# Side-chain substitutions in a minibinder against a phage head-tail adaptor

The starting design was a 63-residue, largely helical minibinder, modelled against a putative SPP1-family phage head-tail adaptor from Proteiniclasticum.

Target sequence: MIRRNKYTHDELNSGQLSYGCDKHTRDAAGKRTGSTFEIAGILNFKNMSLRESDYNLYEAIDKVIARKVKVYYVPGIEKNHKVILEGEKYDITRIDPDNEKTFLYLYLERVNV

Starting binder sequence: GPFDEEKALKLMNPNEAQNFLFSRDKIEEAKSPEEALAIIKQFEKVDPKVFKFLLQFLEAMLQ

Folding the sequences together gives this model.
Amino acid sequence: MIRRNKYTHDELNSGQLSYGCDKHTRDAAGKRTGSTFEIAGILNFKNMSLRESDYNLYEAIDKVIARKVKVYYVPGIEKNHKVILEGEKYDITRIDPDNEKTFLYLYLERVNV
Amino acid sequence: GPFDEEKALKLMNPNEAQNFLFSRDKIEEAKSPEEALAIIKQFEKVDPKVFKFLLQFLEAMLQ
């Protein structure tokens, strides 16, 4: 029997994302055949609205931000990671920690196919 | 045996706790044991504590 109490996940409750790196796959002859995604971590996130200042900044550097999400701070996430979120893959354009290193804001751009 | 969720949550940091609670709810919605195990298995290497507690939850749920 499971003892369920009142605990909920009301913070960062928009879903889960994974972050990690693509690894190339090869056949027996060493020829590249594709890639797999190697997960480095899993984070709960909250969707954040992009502010007008966010659009103005990224327009000036010719980037199109698809998503802004808030996650708990983790030290190992880096801009060269990819993010899988709701079945879609994203590049990380910016990682913006708060002053107390409690949260990170991730600015995500769709992977160009 | 009873799974004590409150005790488990006290042993987790905030991200671990939310990963557990979010995944617990997905396991309860799972349409098969295979789906539930797939949800749990994603944590095995990257968050072993969440992996362990989700397995305990699943075992208790199936009793």
């Amino acid at each position: 029997m499971i003892r369920r109490n009142k605990y909920t996940h009301d913070e960062l409750n928009s879903g889960q994302l994974s972050y990690g790196c693509d690894k190339h796959t090869r056949d027996a002859a060493g020829k590249r055949t594709g890639s797999t995604f190697e997960i480095a971590g899993i984070l709960n996130f909250k969707n954040m609205s992009l502010r007008e200042s966010d659009y103005n900044l990224y327009e000036a550097i010719d980037k199109v931000i698809a998503r802004k999400v808030k996650v708990y701070y983790v030290p190992g996430i880096e801009k060269n990671h990819k993010v899988i979120l709701e079945g879609e893959k994203y590049d990380i354009t910016r990682i913006d920690p708060d002053n107390e290193k409690t949260f990170l804001y991730l600015y995500l751009e769709r992977v160009n196919v | 045996g009873p799974f004590d969720e409150e005790k488990a949550l006290k042993l987790m940091n905030p991200n671990e706790a939310q990963n557990f609670l979010f995944s617990r709810d997905k396991i309860e919605e799972a349409k098969s044991p295979e789906e539930a195990l797939a949800i749990i298995k994603q944590f095995e290497k990257v968050d072993p504590k969440v992996f362990k507690f989700l397995l305990q939850f699943l075992e208790a749920m199936l009793q």

The binder's second helix lay across the target's strands and loops. From it, Asn15, Gln18, Asn19 and Ser23 made hydrogen bonds, while Pro14, Leu21 and Phe22 provided packing. Gln42, Phe43 and Val46 of the third helix gathered around target Ile42. Leu9 of the first helix met target Tyr7, and Phe57 of the fourth met target Ile2.

All structures and effects on binding were computed, not measured by experiment.

## 1. Pro2→Asn + Glu5→Arg + Gln42→Ser

It seemed from the prediction that Pro2→Asn + Glu5→Arg + Gln42→Ser was unfavorable to binding, and the starting design remained the running best. The variant could not be placed reliably, so its contacts were unknown. Arginine may have been repelled near target Arg3, which Glu5 had grazed, and serine may have been too short to pack against target Ile42.

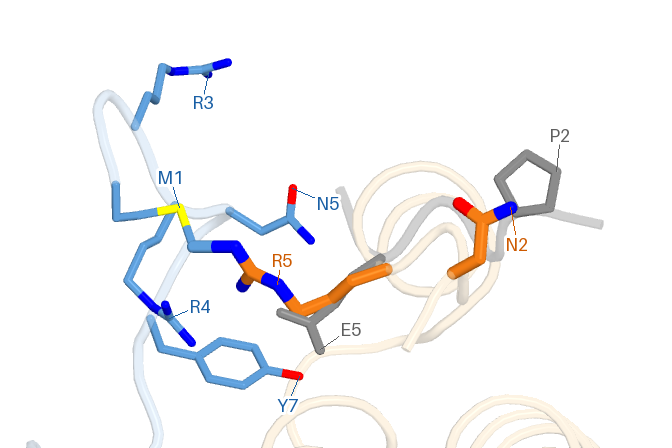
Glu5→Arg and Pro2→Asn near target Met1, Arg3, Arg4, Asn5 and Tyr7, with old side chains gray, new ones orange and target residues blue. Each close-up shows one of several predicted models, with close polar atoms joined by dashes; the text goes by what most predictions agree on, which may be fewer bonds.

## 2. Asn19→Gln + Ser23→Asp

In the Asn19→Gln + Ser23→Asp variant, the binder's predicted hold on the target was weaker, and the pair was dropped. Gln19 kept the hydrogen bond to the target's Ile42 backbone but lost those to target Gln16 and Asn44. Asp23, like serine, bonded to target Gln16. The longer amide or the added charge may have fitted this polar patch poorly.

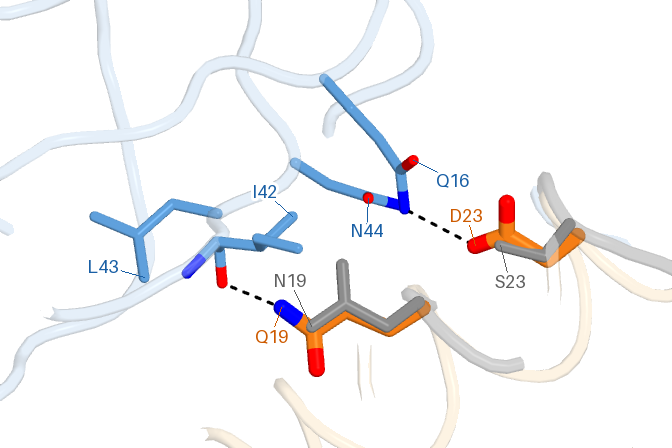
Asn19→Gln and Ser23→Asp beside target Gln16, Ile42 and Asn44.

## 3. Asn19→Ser + Ser23→Asn

With Asn19→Ser + Ser23→Asn, the binder was predicted to bind more tightly, and this became the running best. Ser19 gave up the asparagine's hydrogen bonds, while Asn23 maintained the bond to target Gln16. Binder Gln18 gained a bond to target Asn13, and binder Gln42 one to target Gln16. Since the previous variant also lost bonds at position 19, the difference may have lain in a small residue leaving its neighbors room, or in a neutral amide at 23.

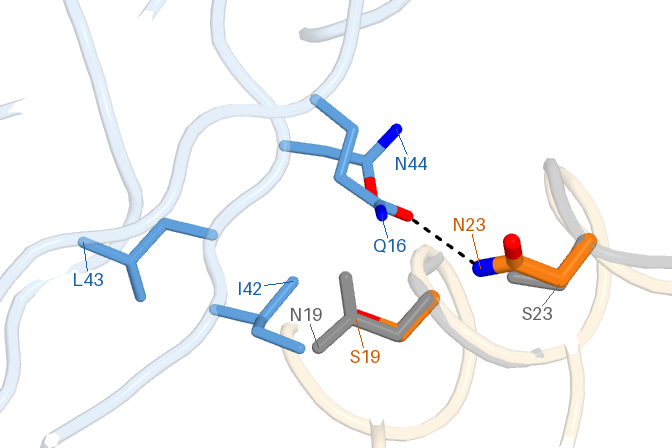
Asn19→Ser and Ser23→Asn beside target Gln16, Ile42 and Asn44.

## 4. Pro2→Tyr + Ala17→Arg + Phe22→Trp

Pro2→Tyr + Ala17→Arg + Phe22→Trp improved predicted affinity, and all three were carried forward. Tyr2 packed against target Met1, which proline had not engaged, and binder Gly1 and Phe3 formed backbone hydrogen bonds with that residue, as paired strands do. The larger ring of Trp22 still covered target Gly15 and Asn44, but exchanged target Gln16 for Asn13. Arg17 made no lasting contact. Strand pairing and broader aromatic packing were both plausible contributors.

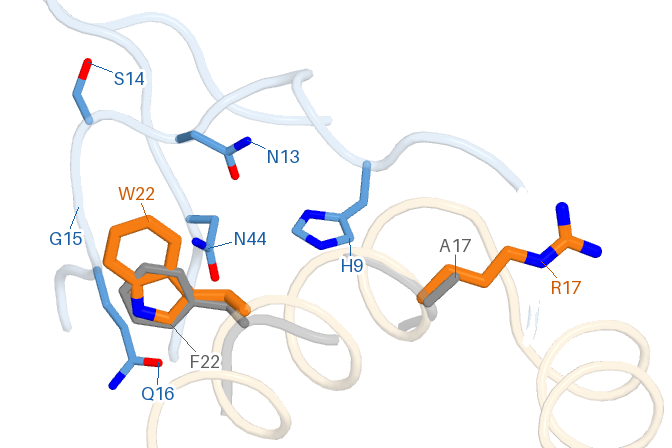
Phe22→Trp and Ala17→Arg with target His9, Asn13, Gly15, Gln16 and Asn44.

## 5. Asn13→Phe

Between Asn13→Phe and the running best, the predicted advantage went to the variant, which was adopted. Neither side chain at this binder loop position consistently touched the target, and binder Gln18 lost a hydrogen bond to the target's Leu12 backbone. The contacts did not explain the gain.

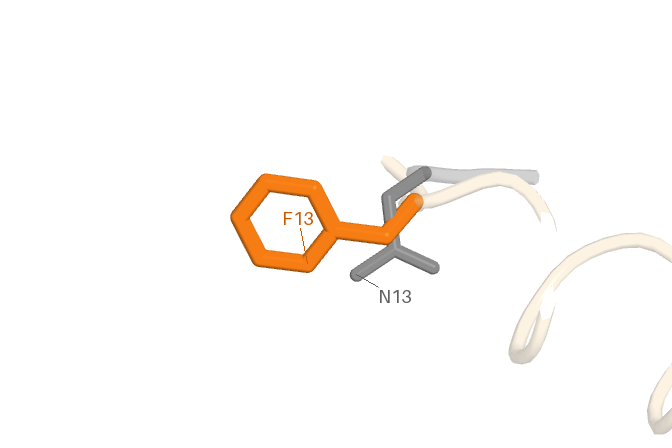
Asn13→Phe in the binder, with no target residue close enough to be drawn.

## 6. Gly1→Phe + Leu9→His

Placed in the running best, Gly1→Phe + Leu9→His appeared unfavorable to modelled binding and was not kept. Phe1 lacked glycine's backbone bond to target Met1, and binder Phe3 lost its pairing with target Met1 and Arg3. His9 packed against target Tyr7, whereas leucine had by now settled against target Asn5. A bulky first residue may have disturbed the strand, although the histidine could also have been responsible.

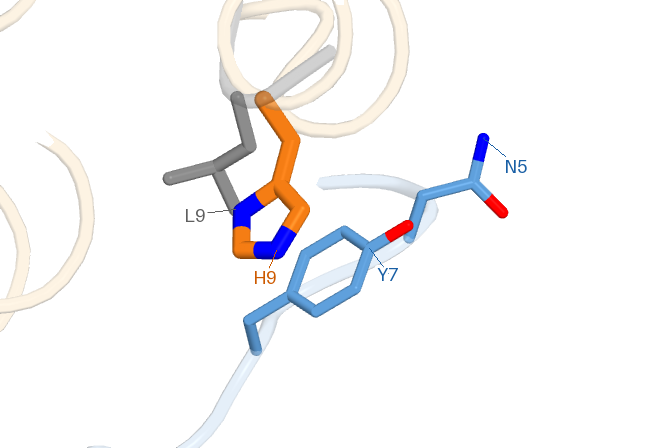
Leu9→His beside target Asn5 and Tyr7.

## 7. Pro14→Ala + Gln18→Phe + Val46→Phe

The computed hold of the Pro14→Ala + Gln18→Phe + Val46→Phe variant was much weaker, and it was discarded. No dependable pose emerged. Pro14 and Gln18 had both rested on target Tyr72, and Val46 had fitted along target Ile39 to Ile42. Phenylalanine could not reproduce the glutamine's hydrogen bond to target Asn13, and may have been too large at either site.

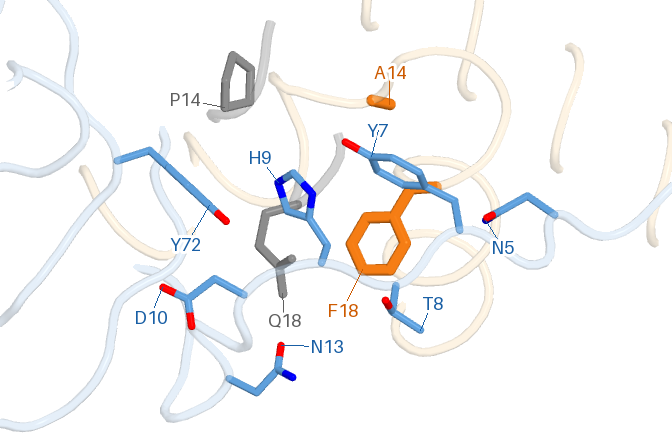
Gln18→Phe and Pro14→Ala laid onto the earlier design's pose, near target Tyr7, His9, Asn13 and Tyr72.

## 8. Gln18→His + Arg24→Glu + Glu28→Trp

Carrying Gln18→His + Arg24→Glu + Glu28→Trp, the binder was expected to bind far more loosely, so the running best stood. Its placement was again uncertain. Glu24 might have been thought helpful, since Arg24 lay near the like-charged target Arg4. However, Trp28 removed the acid that formed a salt bridge with that arginine, and the rigid His18 may not have reached the glutamine's partners.

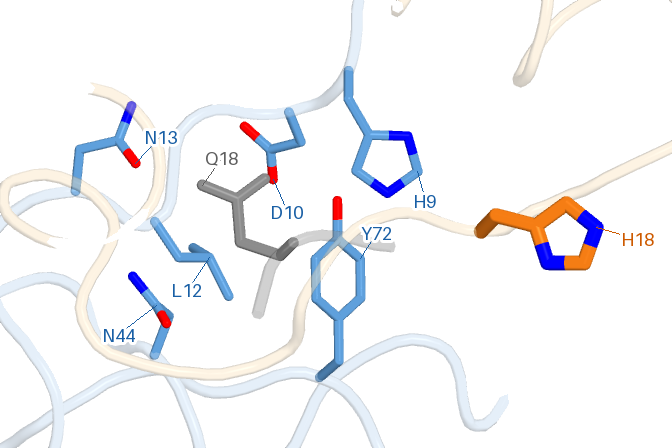
Gln18→His laid onto the earlier design's pose, near target His9, Asn13, Asn44 and Tyr72.

## 9. Gln42→Thr

Gln42→Thr weakened predicted affinity and was rejected. Glutamine had both hydrogen-bonded to target Gln16 and packed against target Ile42; threonine lost the bond and only brushed the isoleucine. This single substitution suggested that the position needed length as well as polarity.

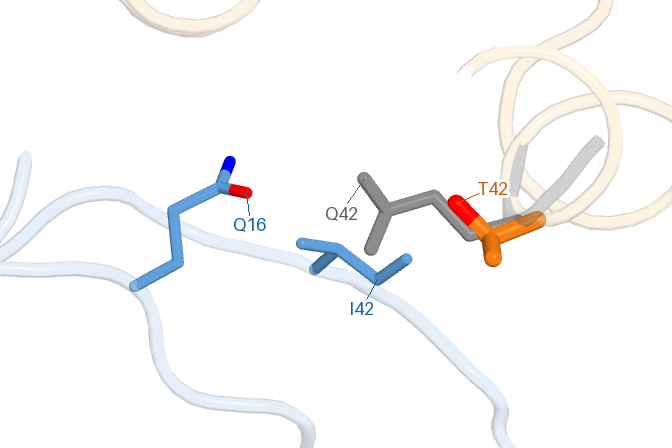
Gln42→Thr beside target Gln16 and Ile42.

## 10. Glu28→Asp + Phe57→Met

Glu28→Asp + Phe57→Met roughly tied with the running best in predicted binding and was not adopted. The shorter Asp28 preserved the salt bridge to target Arg4, while Met57 made only glancing contact with target Ile2, where phenylalanine had packed. Unless the effects cancelled, neither the acid's length nor the aromatic ring mattered much.

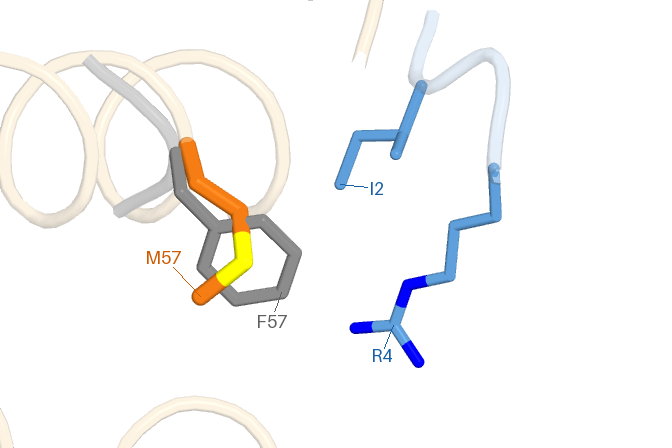
Phe57→Met near target Ile2 and Arg4.

## 11. Asn15→Phe

Asn15→Phe seemed inconsequential for predicted binding, and asparagine stayed. The ring retained packing against target Leu43 and Val74 and added target Tyr72, while binder Met61 lost contact with target Ile2. This hydrophobic patch evidently accommodated a larger, nonpolar residue without a net benefit.

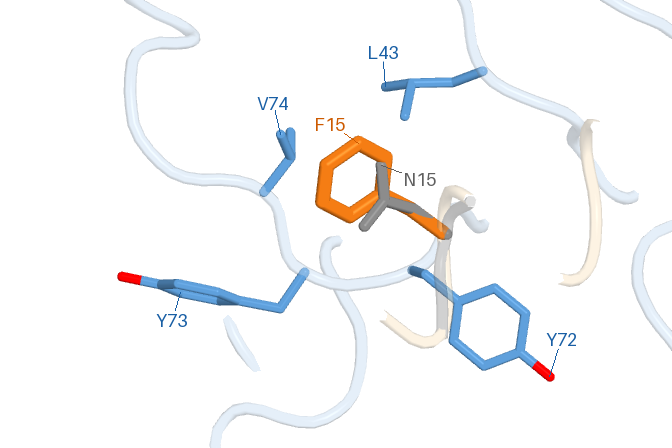
Asn15→Phe against target Leu43, Tyr72 and Val74.

## 12. Tyr2→Asn + Arg17→Ala + Trp22→Phe

In the Tyr2→Asn + Arg17→Ala + Trp22→Phe variant, the modelled hold was weaker, and the earlier residues were retained. Asn2 did not pack against target Met1, Phe22 no longer reached target Asn13, and Ala17 lost a marginal contact with target Tyr7. The result agreed with trial 4 in favoring Tyr2, Arg17 and Trp22 as a group, without separating their contributions.

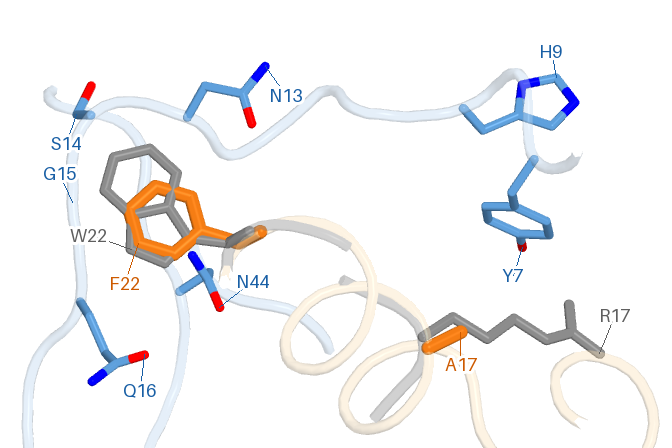
Trp22→Phe and Arg17→Ala with target Tyr7, Asn13, Gly15 and Asn44.

## 13. Tyr2→Met + Phe3→Arg + Asn15→Ile

Once Tyr2→Met + Phe3→Arg + Asn15→Ile was introduced, predicted binding became much looser, and the variant was set aside. Neither Met2 nor Arg3 of the binder held the target, and the backbone bonds from binder Gly1, Phe3 and Glu5 disappeared. Ile15 still packed against target Leu43, exchanging target Val74 for Tyr72. Losing both aromatic residues, while adding positive charge near target Arg3 and Arg4, offered the likelier explanation.

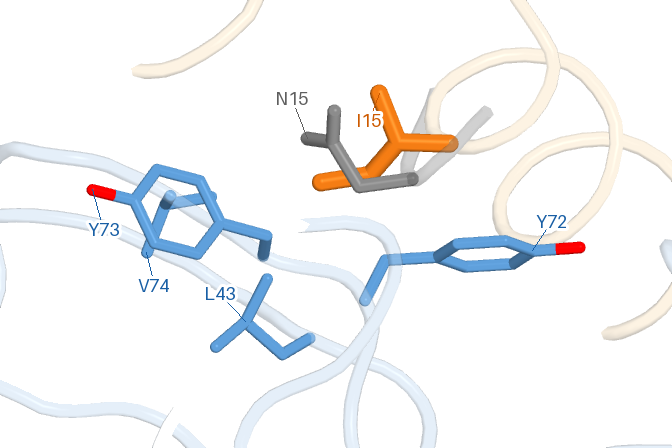
Asn15→Ile against target Leu43, Tyr72 and Val74.

## 14. Phe3→Trp

Phe3→Trp left computed affinity about as it was and was not carried forward. Trp3 only skimmed target Ile2, and the backbone bonds to target Met1 and Arg3 were lost. The contacts did not account for this tolerance, which cautioned against attributing earlier losses to strand pairing alone.

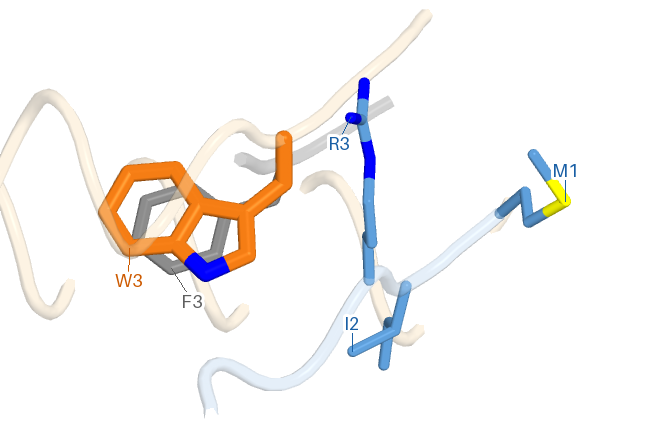
Phe3→Trp beside target Met1, Ile2 and Arg3.

## 15. Ala60→Phe

Comparing Ala60→Phe with the running best gave another predicted tie, so alanine remained. Alanine had packed against target Ile2, but the larger ring found no stable contact, and binder Phe3 lost its hold on target Met1 and Ile2. Binder Gln18 gained contacts with target Leu12, perhaps in compensation.

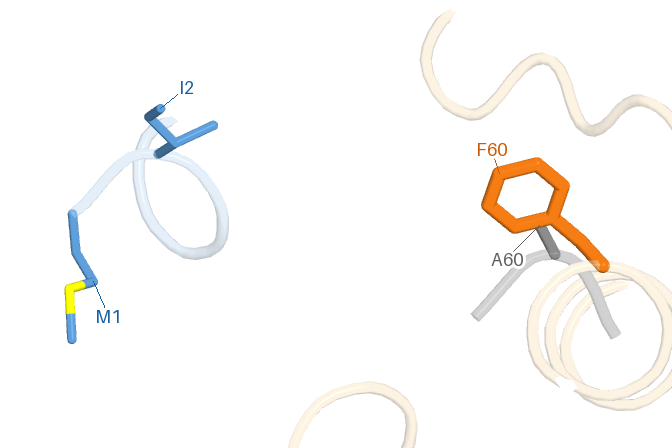
Ala60→Phe near target Met1 and Ile2.

## 16. Asp4→Ser + Leu9→Pro + Asn15→Ala

Asp4→Ser + Leu9→Pro + Asn15→Ala appeared unfavorable to predicted binding and was dropped. Ser4 lost the aspartate's packing against target Arg3, Pro9 lost the leucine's against target Asn5, and Ala15 scarcely reached the patch around target Leu43. The binder's first residues also released target Met1. Proline may have distorted the first helix, although reduced packing could have sufficed.

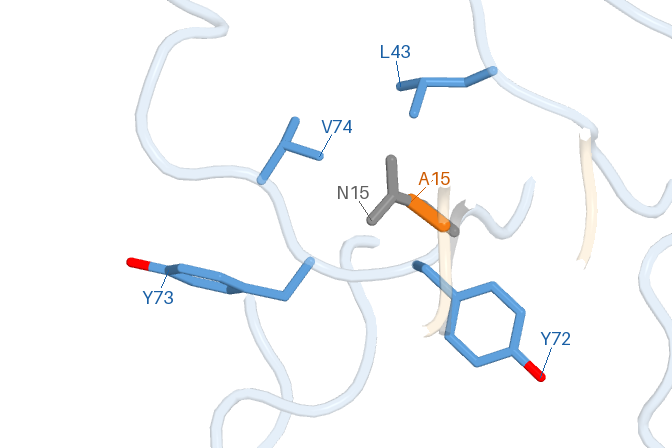
Asn15→Ala near target Leu43, Tyr72 and Val74.

## 17. Glu5→Asp + Arg17→Val + Phe43→Leu

The predicted hold of the Glu5→Asp + Arg17→Val + Phe43→Leu variant was far weaker, leaving the running best unchanged. No reliable binding arrangement was found. Glu5 had lain along target Arg3 to Asn5, and Phe43 against target Ile42. Smaller replacements may have loosened both regions, and aspartate and valine also tend to form helices less readily than the residues they replaced.

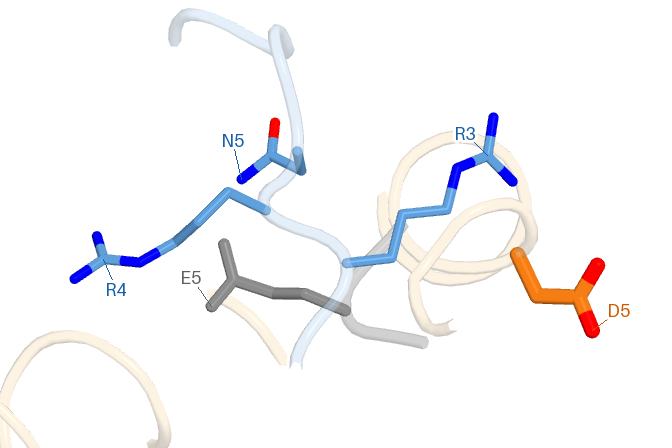
Glu5→Asp laid onto the earlier design's pose, beside target Arg3, Arg4 and Asn5.

## The best design and the target's preferences

The best design was that of trial 5, carrying Pro2→Tyr + Asn13→Phe + Ala17→Arg + Asn19→Ser + Phe22→Trp + Ser23→Asn. It was predicted to bind far better than the starting design, with a confidently modelled interface.

Final binder sequence: GYFDEEKALKLMFPNERQSFLWNRDKIEEAKSPEEALAIIKQFEKVDPKVFKFLLQFLEAMLQ

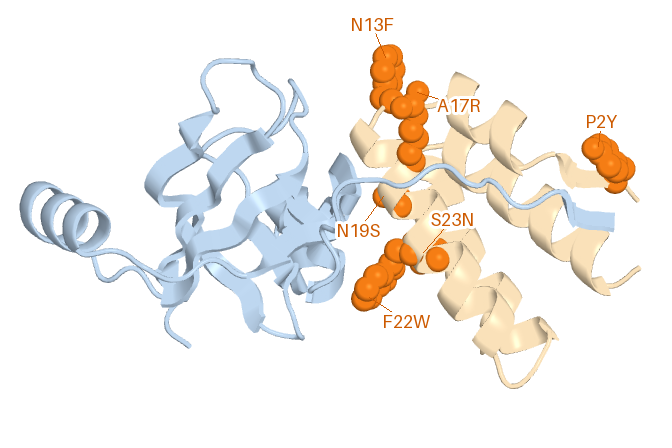
The whole final complex, with the target pale blue, the binder pale orange and side chains that differ from the start as orange spheres.

At the center of the interface, the predictions favored neutral amides on the binder: Gln18 bonding to target Asn13, and Asn23 and Gln42 to target Gln16. Small Ser19 accompanied this network, with the broad ring of Trp22 over target Gly15 and Asn44. Binder Phe43 and Val46 supplied hydrophobic packing around target Ile42, and Pro14 against target Tyr72. Of these positions, only 42 was tested alone.

Along the target's N-terminus, the predictions favored a short binder strand with aromatic residues at positions 2 and 3, followed by Glu5, and an acid at 28 facing target Arg4. Phe13 was also favored, without an evident contact. Extra bulk at binder positions 3, 15 and 60 brought no predicted gain.

The clearest change to avoid, on these predictions, was shortening binder Gln42. Less certainly, because they came in combinations, the predictions disfavored rings at binder positions 18 and 46, a smaller residue at 43, proline in the first helix, and added positive charge facing target Arg3 and Arg4.